User: One valine in a helix of my target is touched by all three CDR loops of a nanobody. The target is a 3-hydroxyacyl-ACP dehydratase from Bacteroidota, possibly just one domain of it.

Target sequence: MTLINDLFEIMENSGNESSLTATIKLHPGHIIYKGHFPGHPVTPGVIQVQIVQELLENQLKRKLNLIEMPDCKFLKVLNPAEVKQLTVSIEYAGKDDLLNVKAIGKNDSGIFFKLSAVYHK

Starting nanobody: QVQLVESGGGLVQAGDSLRLSCAASGRTSSIYTMAWFRQAPGKEREFVAAIALLLGLPYYADSVRGRFTISKDNAKNTVNLRMNSLKSEDTAIYYCAALVDGNIIQSTEPSDFDYWGQGTQVTVSS

Co-folded model of the target and the binder:
């Protein structure tokens, strides 16, 4: 499933060999928000996890396979009608064919999600 | 509404392998996680394995890690549990379950799952 340039778009990004910070904008008119929920759009937690993976794949120019997620917390409801921009900060380190990742999604009002994950390159 | 139908149970010898399948029908697009639970006589229903469908992320109870593999097969809306190196302790009724809340990630609690199949018996003899 590809969400980049469909559910969300990248407004700004920067990164290096071990980190990525992206400011993204969610599209409140996206069809997923009709099912979650009419009149009260909520970004499902699994979609927030997928956003992190797609931002990483975009930075690294390769497909990744999520194989483990030791920690994942959703701390605030991510309403695309109320959240104009979301900053996603991703730190990652590779060894062999594995990529260890920590990510936070936030704005000025606080943190929406935190996760740690392991991908296979 | 979602309906779940398990298949593949049976009687096997210790050390054997067995493959369970769960077919989902109805509003299957609402399913975020599919899981297997089991219940032995006189015991509480316990978590076995699950897969977060969108993410492709499997997770397992410690008692089955390394022996059991959960996967979504190429057939639409079907999840399989391949059980290798079966032990007498694996004897139970195995239940398929579906979770429709996209904010509940990696749950192992039966109360978090919204839909349940009828169960299929697995019996492992020595």
């Amino acid at each position: 499933m590809t969400l980049i340039n469909d559910l969300f778009e990248i407004m700004e990004n920067s990164g290096n060999e071990s980190s990525l910070t992206a400011t993204i904008k969610l599209h409140p008119g996206h069809i997923i928000y009709k099912g979650h929920f009419p009149g009260h759009p909520v970004t499902p937690g699994v979609i927030q996890v997928q956003i992190v993976q797609e931002l990483l794949e975009n930075q690294l120019k390769r497909k990744l396979n999520l194989i483990e997620m030791p920690d994942c917390k959703f701390l605030k409801v991510l309403n695309p009608a109320e959240v104009k921009q979301l900053t996603v900060s991703i730190e990652y380190a590779g060894k062999d064919d594995l990529l260890n990742v920590k990510a936070i999604g936030k704005n000025d009002s606080g943190i929406f999600f935190k996760l740690s994950a392991v991908y296979h390159k | 509404q979602v309906q779940l139908v398990e298949s593949g149970g049976g009687l096997v010898q210790a050390g054997d392998s067995l493959r369970l399948s769960c077919a989902a029908s109805g509003r299957t697009s609402s399913i975020y996680t599919m899981a297997w639970f089991r219940q032995a006589p006189g015991k509480e229903r316990e978590f076995v394995a699950a897969i977060a469908l969108l993410l492709g992320l499997p997770y397992y109870a410690d008692s089955v890690r390394g022996r059991f593999t959960i996967s979504k097969d190429n057939a639409k809306n079907t999840v399989n549990l391949r059980m290798n190196s079966l032990k007498s302790e694996d004897t139970a009724i195995y239940y398929c379950a579906a979770l429709v809340d996209g904010n509940i990630i990696q749950s192992t609690e039966p109360s978090d799952f919204d839909y349940w199949g009828q169960g299929t018996q697995v019996t492992v003899s020595s």

What surrounds that valine?

Reply: It is Val46, numbering each chain sequentially without an antibody scheme. Its helical stretch includes Gly45, Ile47, Val49 and Gln50. Target strands contribute Leu66, Ile67, Glu68, Cys72 and Phe74, and loops supply Met1, His36, Pro44 and Met69. The nanobody meets this largely nonpolar site with Tyr32 in CDR1, Leu54, Leu55 and Leu57 in CDR2, and Gly102, Asn103, Ile105 and Gln106 in CDR3. Every structure and binding effect here is computed, not measured.

User: How does the nanobody mutant L54V/L55V compare with the start? Leu54 touches the target's Met1, Val46 and Ile47, and Leu55 its Val49, Gln50 and Leu66.

Reply: It ranks worse, so the start remains the running best. Val55 keeps the same partners, but Val54 reaches only Val46. Shorter side chains probably cover less nonpolar surface, though the two mutations cannot be judged separately.

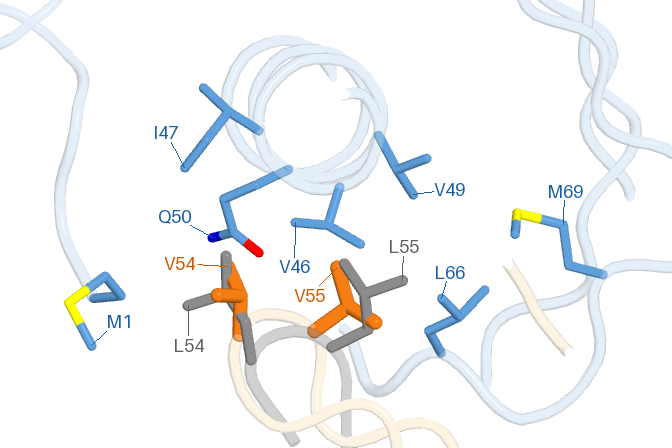
L54V/L55V near the target's Met1, Val46, Ile47, Val49 and Leu66, with old side chains gray, new ones orange and target residues blue. Here and below, any dashes link polar atoms that lie close in one sampled model; only those that persist from model to model count as bonds in the text.

User: What about A52N? Ala52, in CDR2, has no lasting contact with the target.

Reply: This mutation is predicted to boost binding and joins the running best. Asn52 only grazes the target's Val46, too little to explain the gain.

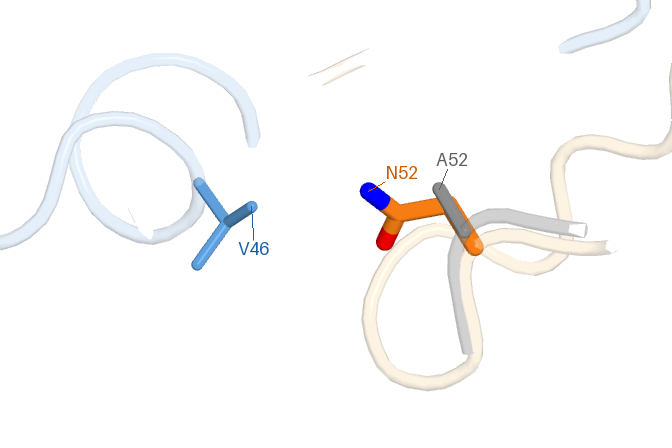
A52N beside the target's Val46.

User: And L55I, where the leucine lies against the target's Val49, Gln50 and Leu66?

Reply: The mutant ranks worse and is dropped. Ile55 trades Gln50 for Val46, while the binder's Ile105 picks up Met69. Isoleucine is as large as leucine but branches next to the backbone, so shape seems to matter here.

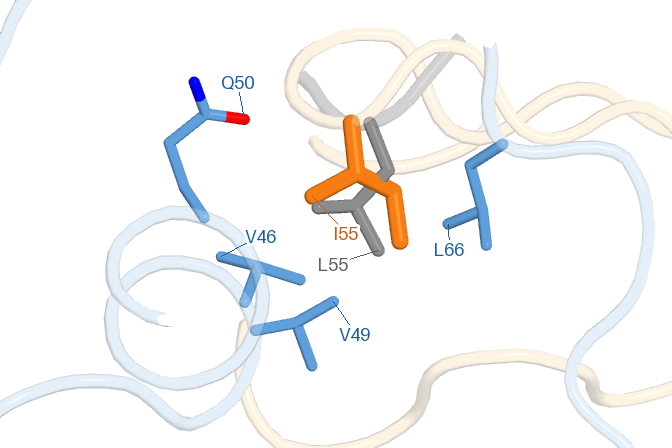
L55I among the target's Val46, Val49, Gln50 and Leu66.

User: Take L55K/L57F/G102S. Leu55 has those same partners, Leu57 rests along the target's Leu66, Ile67 and Glu68, and Gly102 makes backbone hydrogen bonds with its Gly45 and Val46.

Reply: Together they are predicted to diminish binding sharply, and none is kept. The nanobody cannot be placed reliably, so its new contacts are unknown. Burying lysine's charge among nonpolar residues could be costly, but either other mutation might be responsible.

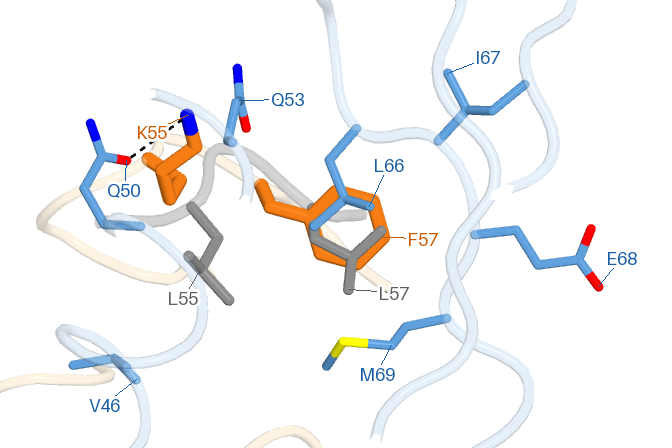
L55K and L57F near the target's Val46, Gln50, Leu66, Ile67 and Glu68.

User: How does Y32F/L55F do? Tyr32 hydrogen-bonds to the target's His36 and touches Val46, while Leu55 still meets Val49, Gln50 and Leu66.

Reply: It ranks far worse, leaving the running best unchanged, and its placement is uncertain. Phenylalanine lacks the hydroxyl Tyr32 can offer His36, and a ring at 55 may crowd the target. Either could contribute.

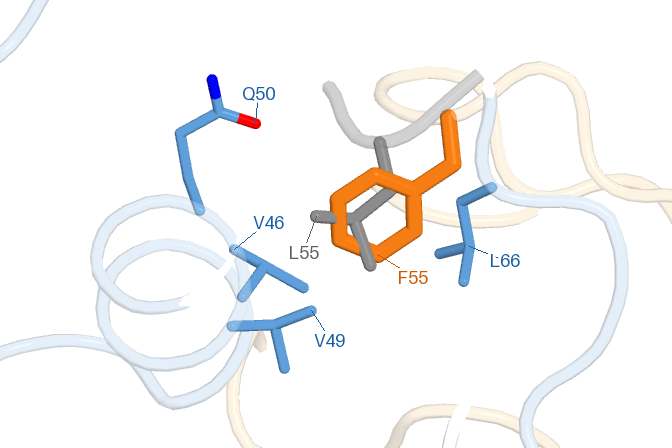
L55F with the target's Val46, Val49, Gln50 and Leu66.

User: Consider Y32W/L54P/I105M. On the target, Tyr32 contacts His36 and Val46, Leu54 contacts Met1, Val46 and Gln50, and Ile105 contacts Val46 and Phe74.

Reply: Predicted binding is greatly diminished, so all three are discarded. No dependable arrangement emerges. Each mutation alters a neighbor of Val46, and proline may also distort CDR2, so the cause stays open.

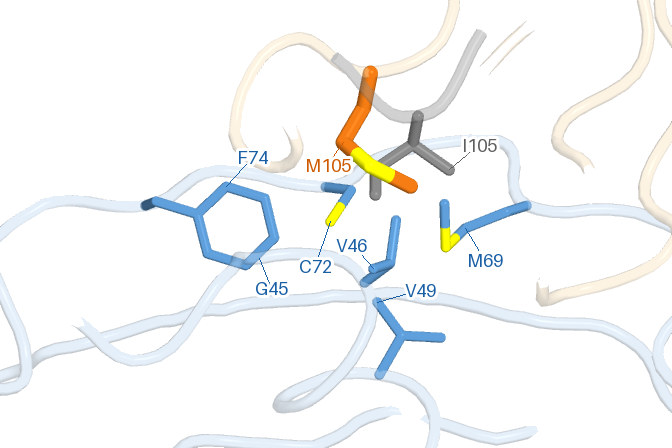
I105M near the target's Val46, Val49, Met69, Cys72 and Phe74.

User: What happens with I105W alone, replacing the isoleucine against the target's Val46 and Phe74?

Reply: That one mutation ranks far worse, and Ile105 stays. The mutant finds no convincing position on the target. Tryptophan's double ring is probably too bulky for the space isoleucine occupies.

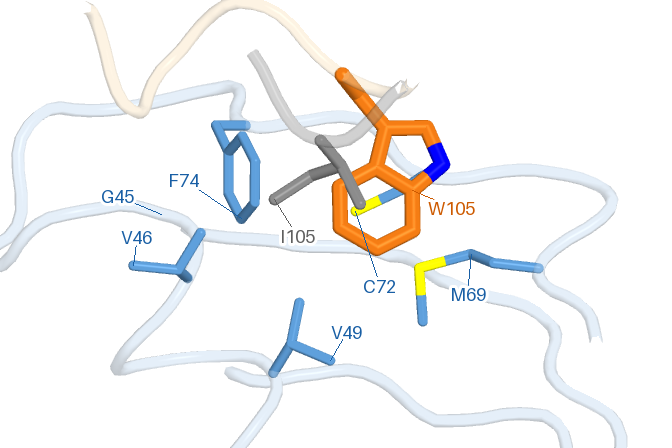
I105W laid onto the earlier design's pose, near the target's Val46, Val49, Met69 and Phe74.

User: And L54F/G102A? Leu54 touches the target's Met1, Val46 and Gln50, and Gly102 bonds backbone to backbone with its Gly45 and Val46.

Reply: The pair ranks better and is carried forward. Phe54 keeps those partners and adds Ile47, although the binder's Leu55 loses Gln50. Ala102 preserves the hydrogen bonds and also meets Pro44. Both plausibly bury more nonpolar surface, but this mutant does not show how the gain divides.

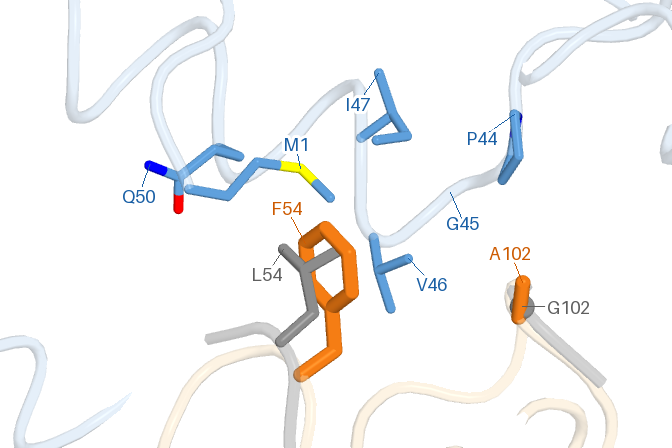
L54F/G102A with the target's Met1, Pro44, Gly45, Val46 and Ile47.

User: What of L99S/N103D/Q106I in CDR3? Leu99 has no persistent target contact, Asn103 hydrogen-bonds to the backbone of the target's Gly45, and Gln106 just brushes its Met69.

Reply: The three are predicted to boost binding, and all enter the running best. Ser99 still makes no steady contact, Asp103 retains the Gly45 bond, and Ile106 settles against Met69. A nonpolar partner should suit methionine, and aspartate is a good acceptor for a backbone NH, but no mutation can take sole credit.

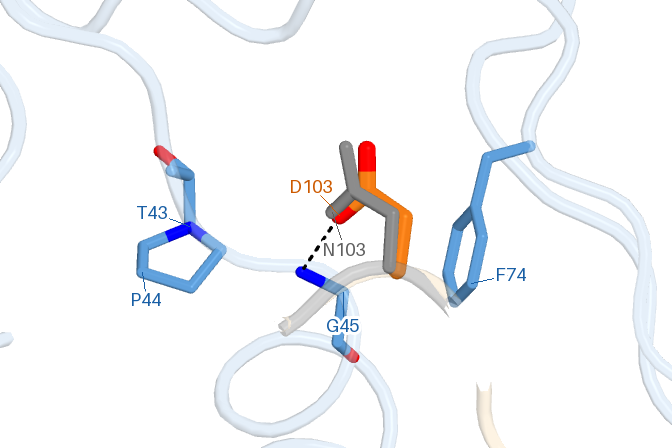
N103D near the target's Thr43, Pro44, Gly45 and Phe74.

User: Suppose Ile106, which sits against the target's Met69, is changed by I106Y.

Reply: The tyrosine ranks worse, so isoleucine is retained. Tyr106 touches Glu68 as well as Met69, yet the wider contact does not pay. A compact aliphatic side chain may simply fit Met69 more closely.

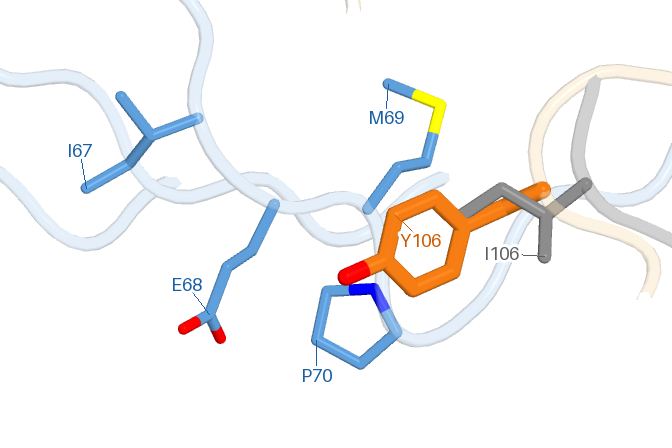
I106Y beside the target's Glu68 and Met69.

User: How about L55I/A102P/D103Y? Leu55 now touches the target's Val46, Val49 and Leu66. Ala102 touches its Pro44 and bonds to the Gly45 and Val46 backbone, and Asp103 bonds to Gly45.

Reply: This mutant ranks far worse and is set aside. Ile55 holds only Leu66, and Pro102 keeps Pro44 and the Gly45 bond but loses the bond to Val46. Tyr103 lies against Val42, Gly45 and Phe74 and shifts its hydrogen bond to the Thr43 backbone, while the binder's Tyr32 regains its His36 bond. The new contacts apparently cannot offset the lost packing and backbone bonding.

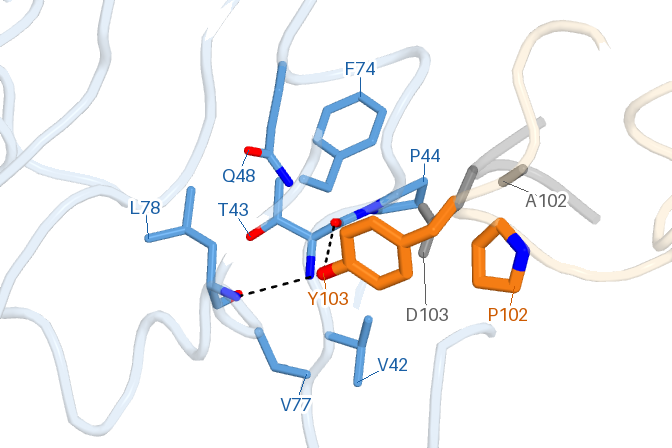
A102P and D103Y near the target's Val42, Thr43, Pro44 and Phe74.

User: And L55V/I105L? Leu55 meets the target's Val46, Val49 and Leu66, and Ile105 now nestles among its Val46, Val49, Met69, Cys72 and Phe74.

Reply: A large drop in binding is predicted, and neither is adopted. Val55 keeps its partners, but Leu105 retains only Val49. The binder's Ala102 loses its Gly45 bond, although Leu57 gains Met69 and Asp103 bonds to His36. Leucine may fit the pocket poorly and shift CDR3, though Val55 could share the blame.

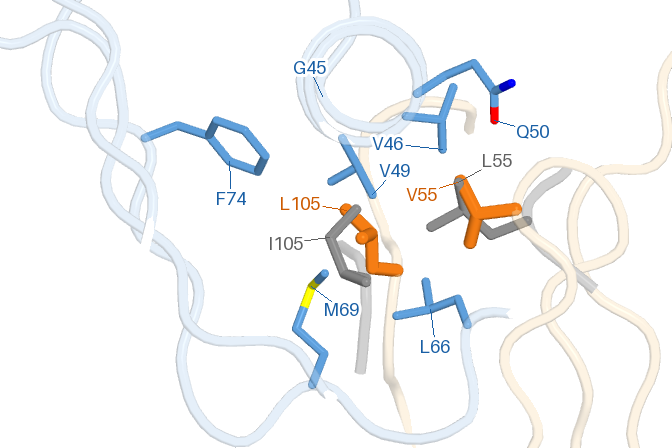
L55V/I105L among the target's Val46, Val49, Leu66, Met69 and Phe74.

User: Where does L57I/I106F fall? Leu57 runs along the target's Leu66, Ile67 and Glu68, and Ile106 touches its Met69.

Reply: It ranks far worse, and the running best stands. Ile57 reaches only Leu66, while Phe106 spans Glu68 and Met69, as tyrosine does. The binder's Leu55 also loses Leu66, and Ala102 its Gly45 bond, suggesting that the pair disturbs how both loops sit.

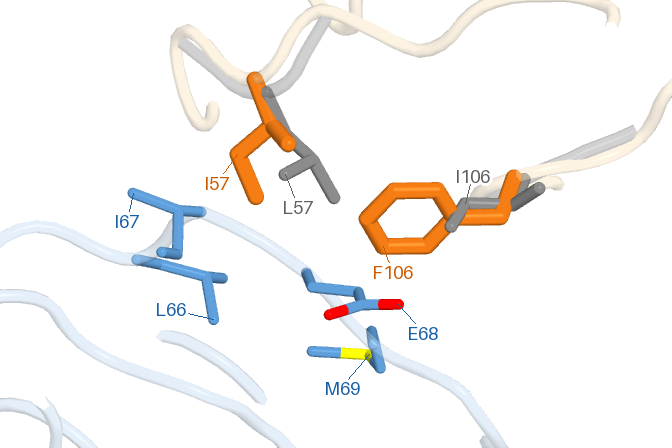
L57I/I106F along the target's Leu66, Ile67, Glu68 and Met69.

User: What if F54L/D103N restores two starting residues? Phe54 touches the target's Met1, Val46 and Ile47, and Asp103 bonds to its Gly45 backbone.

Reply: The double reversion is predicted to diminish binding and is not kept. Leu54 exchanges Ile47 for Gln50, and the binder's Leu55 moves from Val46 to Gln50. Asn103 keeps the Gly45 bond and adds Phe74, so the contacts point more toward position 54, without proving it.

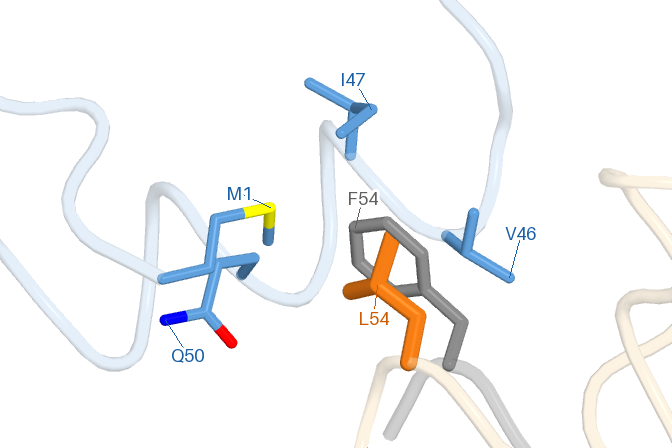
F54L with the target's Met1, Val46, Ile47 and Gln50.

User: And F54L by itself, from the same contacts with the target's Met1, Val46 and Ile47?

Reply: Alone it also ranks worse, so Phe54 remains. Leu54 holds Met1 and Val46 but misses Ile47, while the binder's Leu55 gains Gln50. This isolates a preference for phenylalanine, probably because its ring covers the patch more fully.

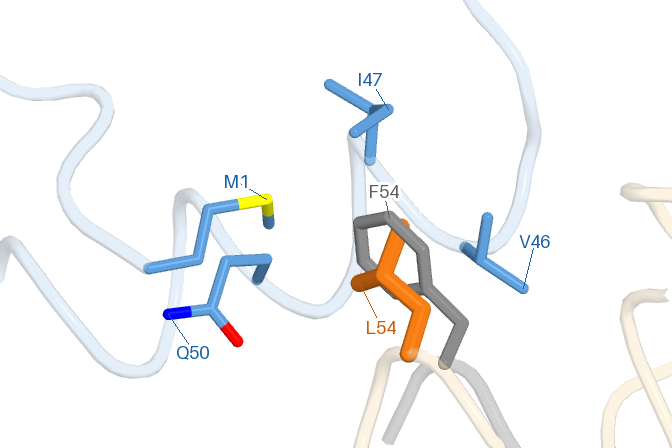
F54L beside the target's Met1, Val46 and Ile47.

User: How does F54L/D103N/I106Q fare? Phe54 and Asp103 have the partners just described, and Ile106 rests on the target's Met69.

Reply: It ranks far worse and is passed over. Leu54 and Asn103 make the same contacts as in the double reversion, and Gln106 still touches Met69. The binder's Leu55 gains Gln50, while Ile105 loses Val49. Only I106Q separates this from the milder double reversion, which suggests that nonpolar isoleucine suits Met69 better than an amide does.

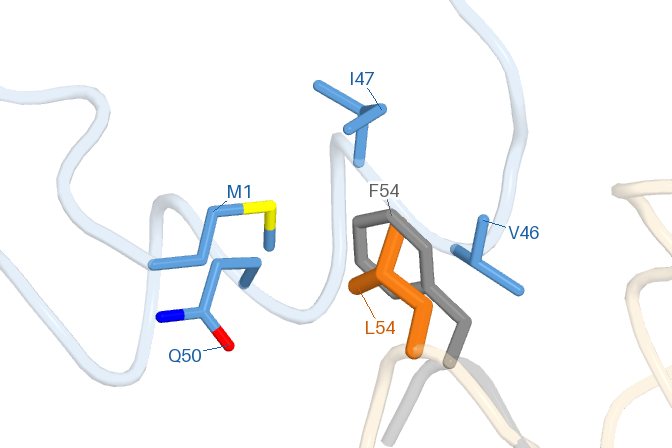
F54L near the target's Met1, Val46, Ile47 and Gln50.

User: What about L57E/I106N? Leu57 contacts the target's Leu66, Ile67 and Glu68, and Ile106 its Met69.

Reply: These mutations are predicted to diminish binding severely, and the running best keeps neither. No trustworthy complex is obtained. Both replace nonpolar side chains with polar ones, and Glu57 might also be repelled by the target's Glu68.

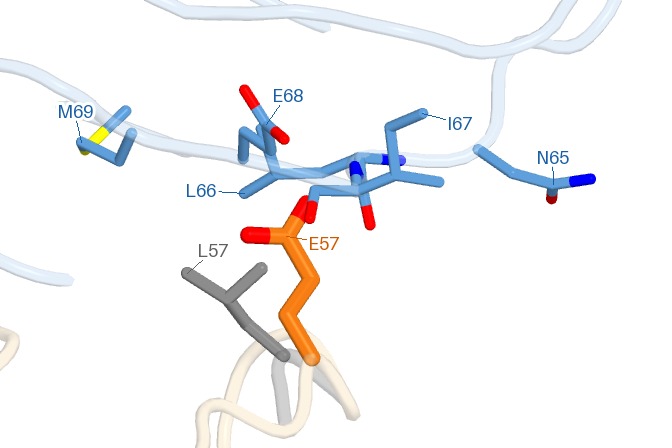
L57E laid onto the earlier design's pose, near the target's Leu66, Ile67, Glu68 and Met69.

User: Which design comes out best overall?

Reply: It is A52N/L54F/L99S/G102A/N103D/Q106I, which ranks far better than the start and has a confidently predicted interface.

Final sequence: QVQLVESGGGLVQAGDSLRLSCAASGRTSSIYTMAWFRQAPGKEREFVAAINLFLGLPYYADSVRGRFTISKDNAKNTVNLRMNSLKSEDTAIYYCAASVDADIIISTEPSDFDYWGQGTQVTVSS

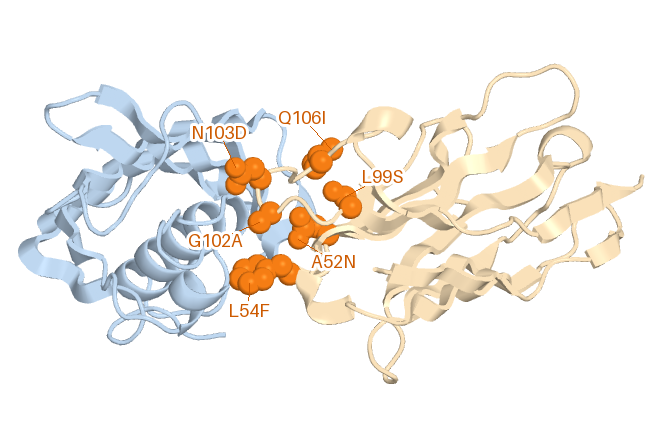
The final complex, with the target pale blue, the nanobody pale orange and side chains that differ from the start as orange spheres.

User: So what does this target want from a binder?

Reply: The predictions favor closely fitted nonpolar side chains around the target's Val46, anchored by hydrogen bonds to its backbone. In CDR2, that means an aromatic Phe54 over Met1, Val46 and Ile47, Leu55 against Val46, Val49 and Leu66, and Leu57 along Leu66 to Glu68. Asn52 helps for reasons the contacts leave unclear. In CDR1, Tyr32 borders Val46, though it is never varied alone.

In CDR3, the favored design has Ile105 among the target's Val46, Val49, Met69, Cys72 and Phe74, and an aliphatic Ile106 on Met69. A small Ala102 touches Pro44 and bonds to the Gly45 and Val46 backbone, and Asp103 also bonds to Gly45. The separate contributions of Ala102, Asp103 and Ser99 are unresolved.

The clearest things to avoid are leucine at 54, isoleucine at 55, tryptophan at 105, and tyrosine or glutamine at 106. Charges at 55 or 57 and prolines at 54 or 102 also look unfavorable, though only in combinations. In these predictions, the shape of a nonpolar side chain matters, and extra bulk helps only where the target appears to have room.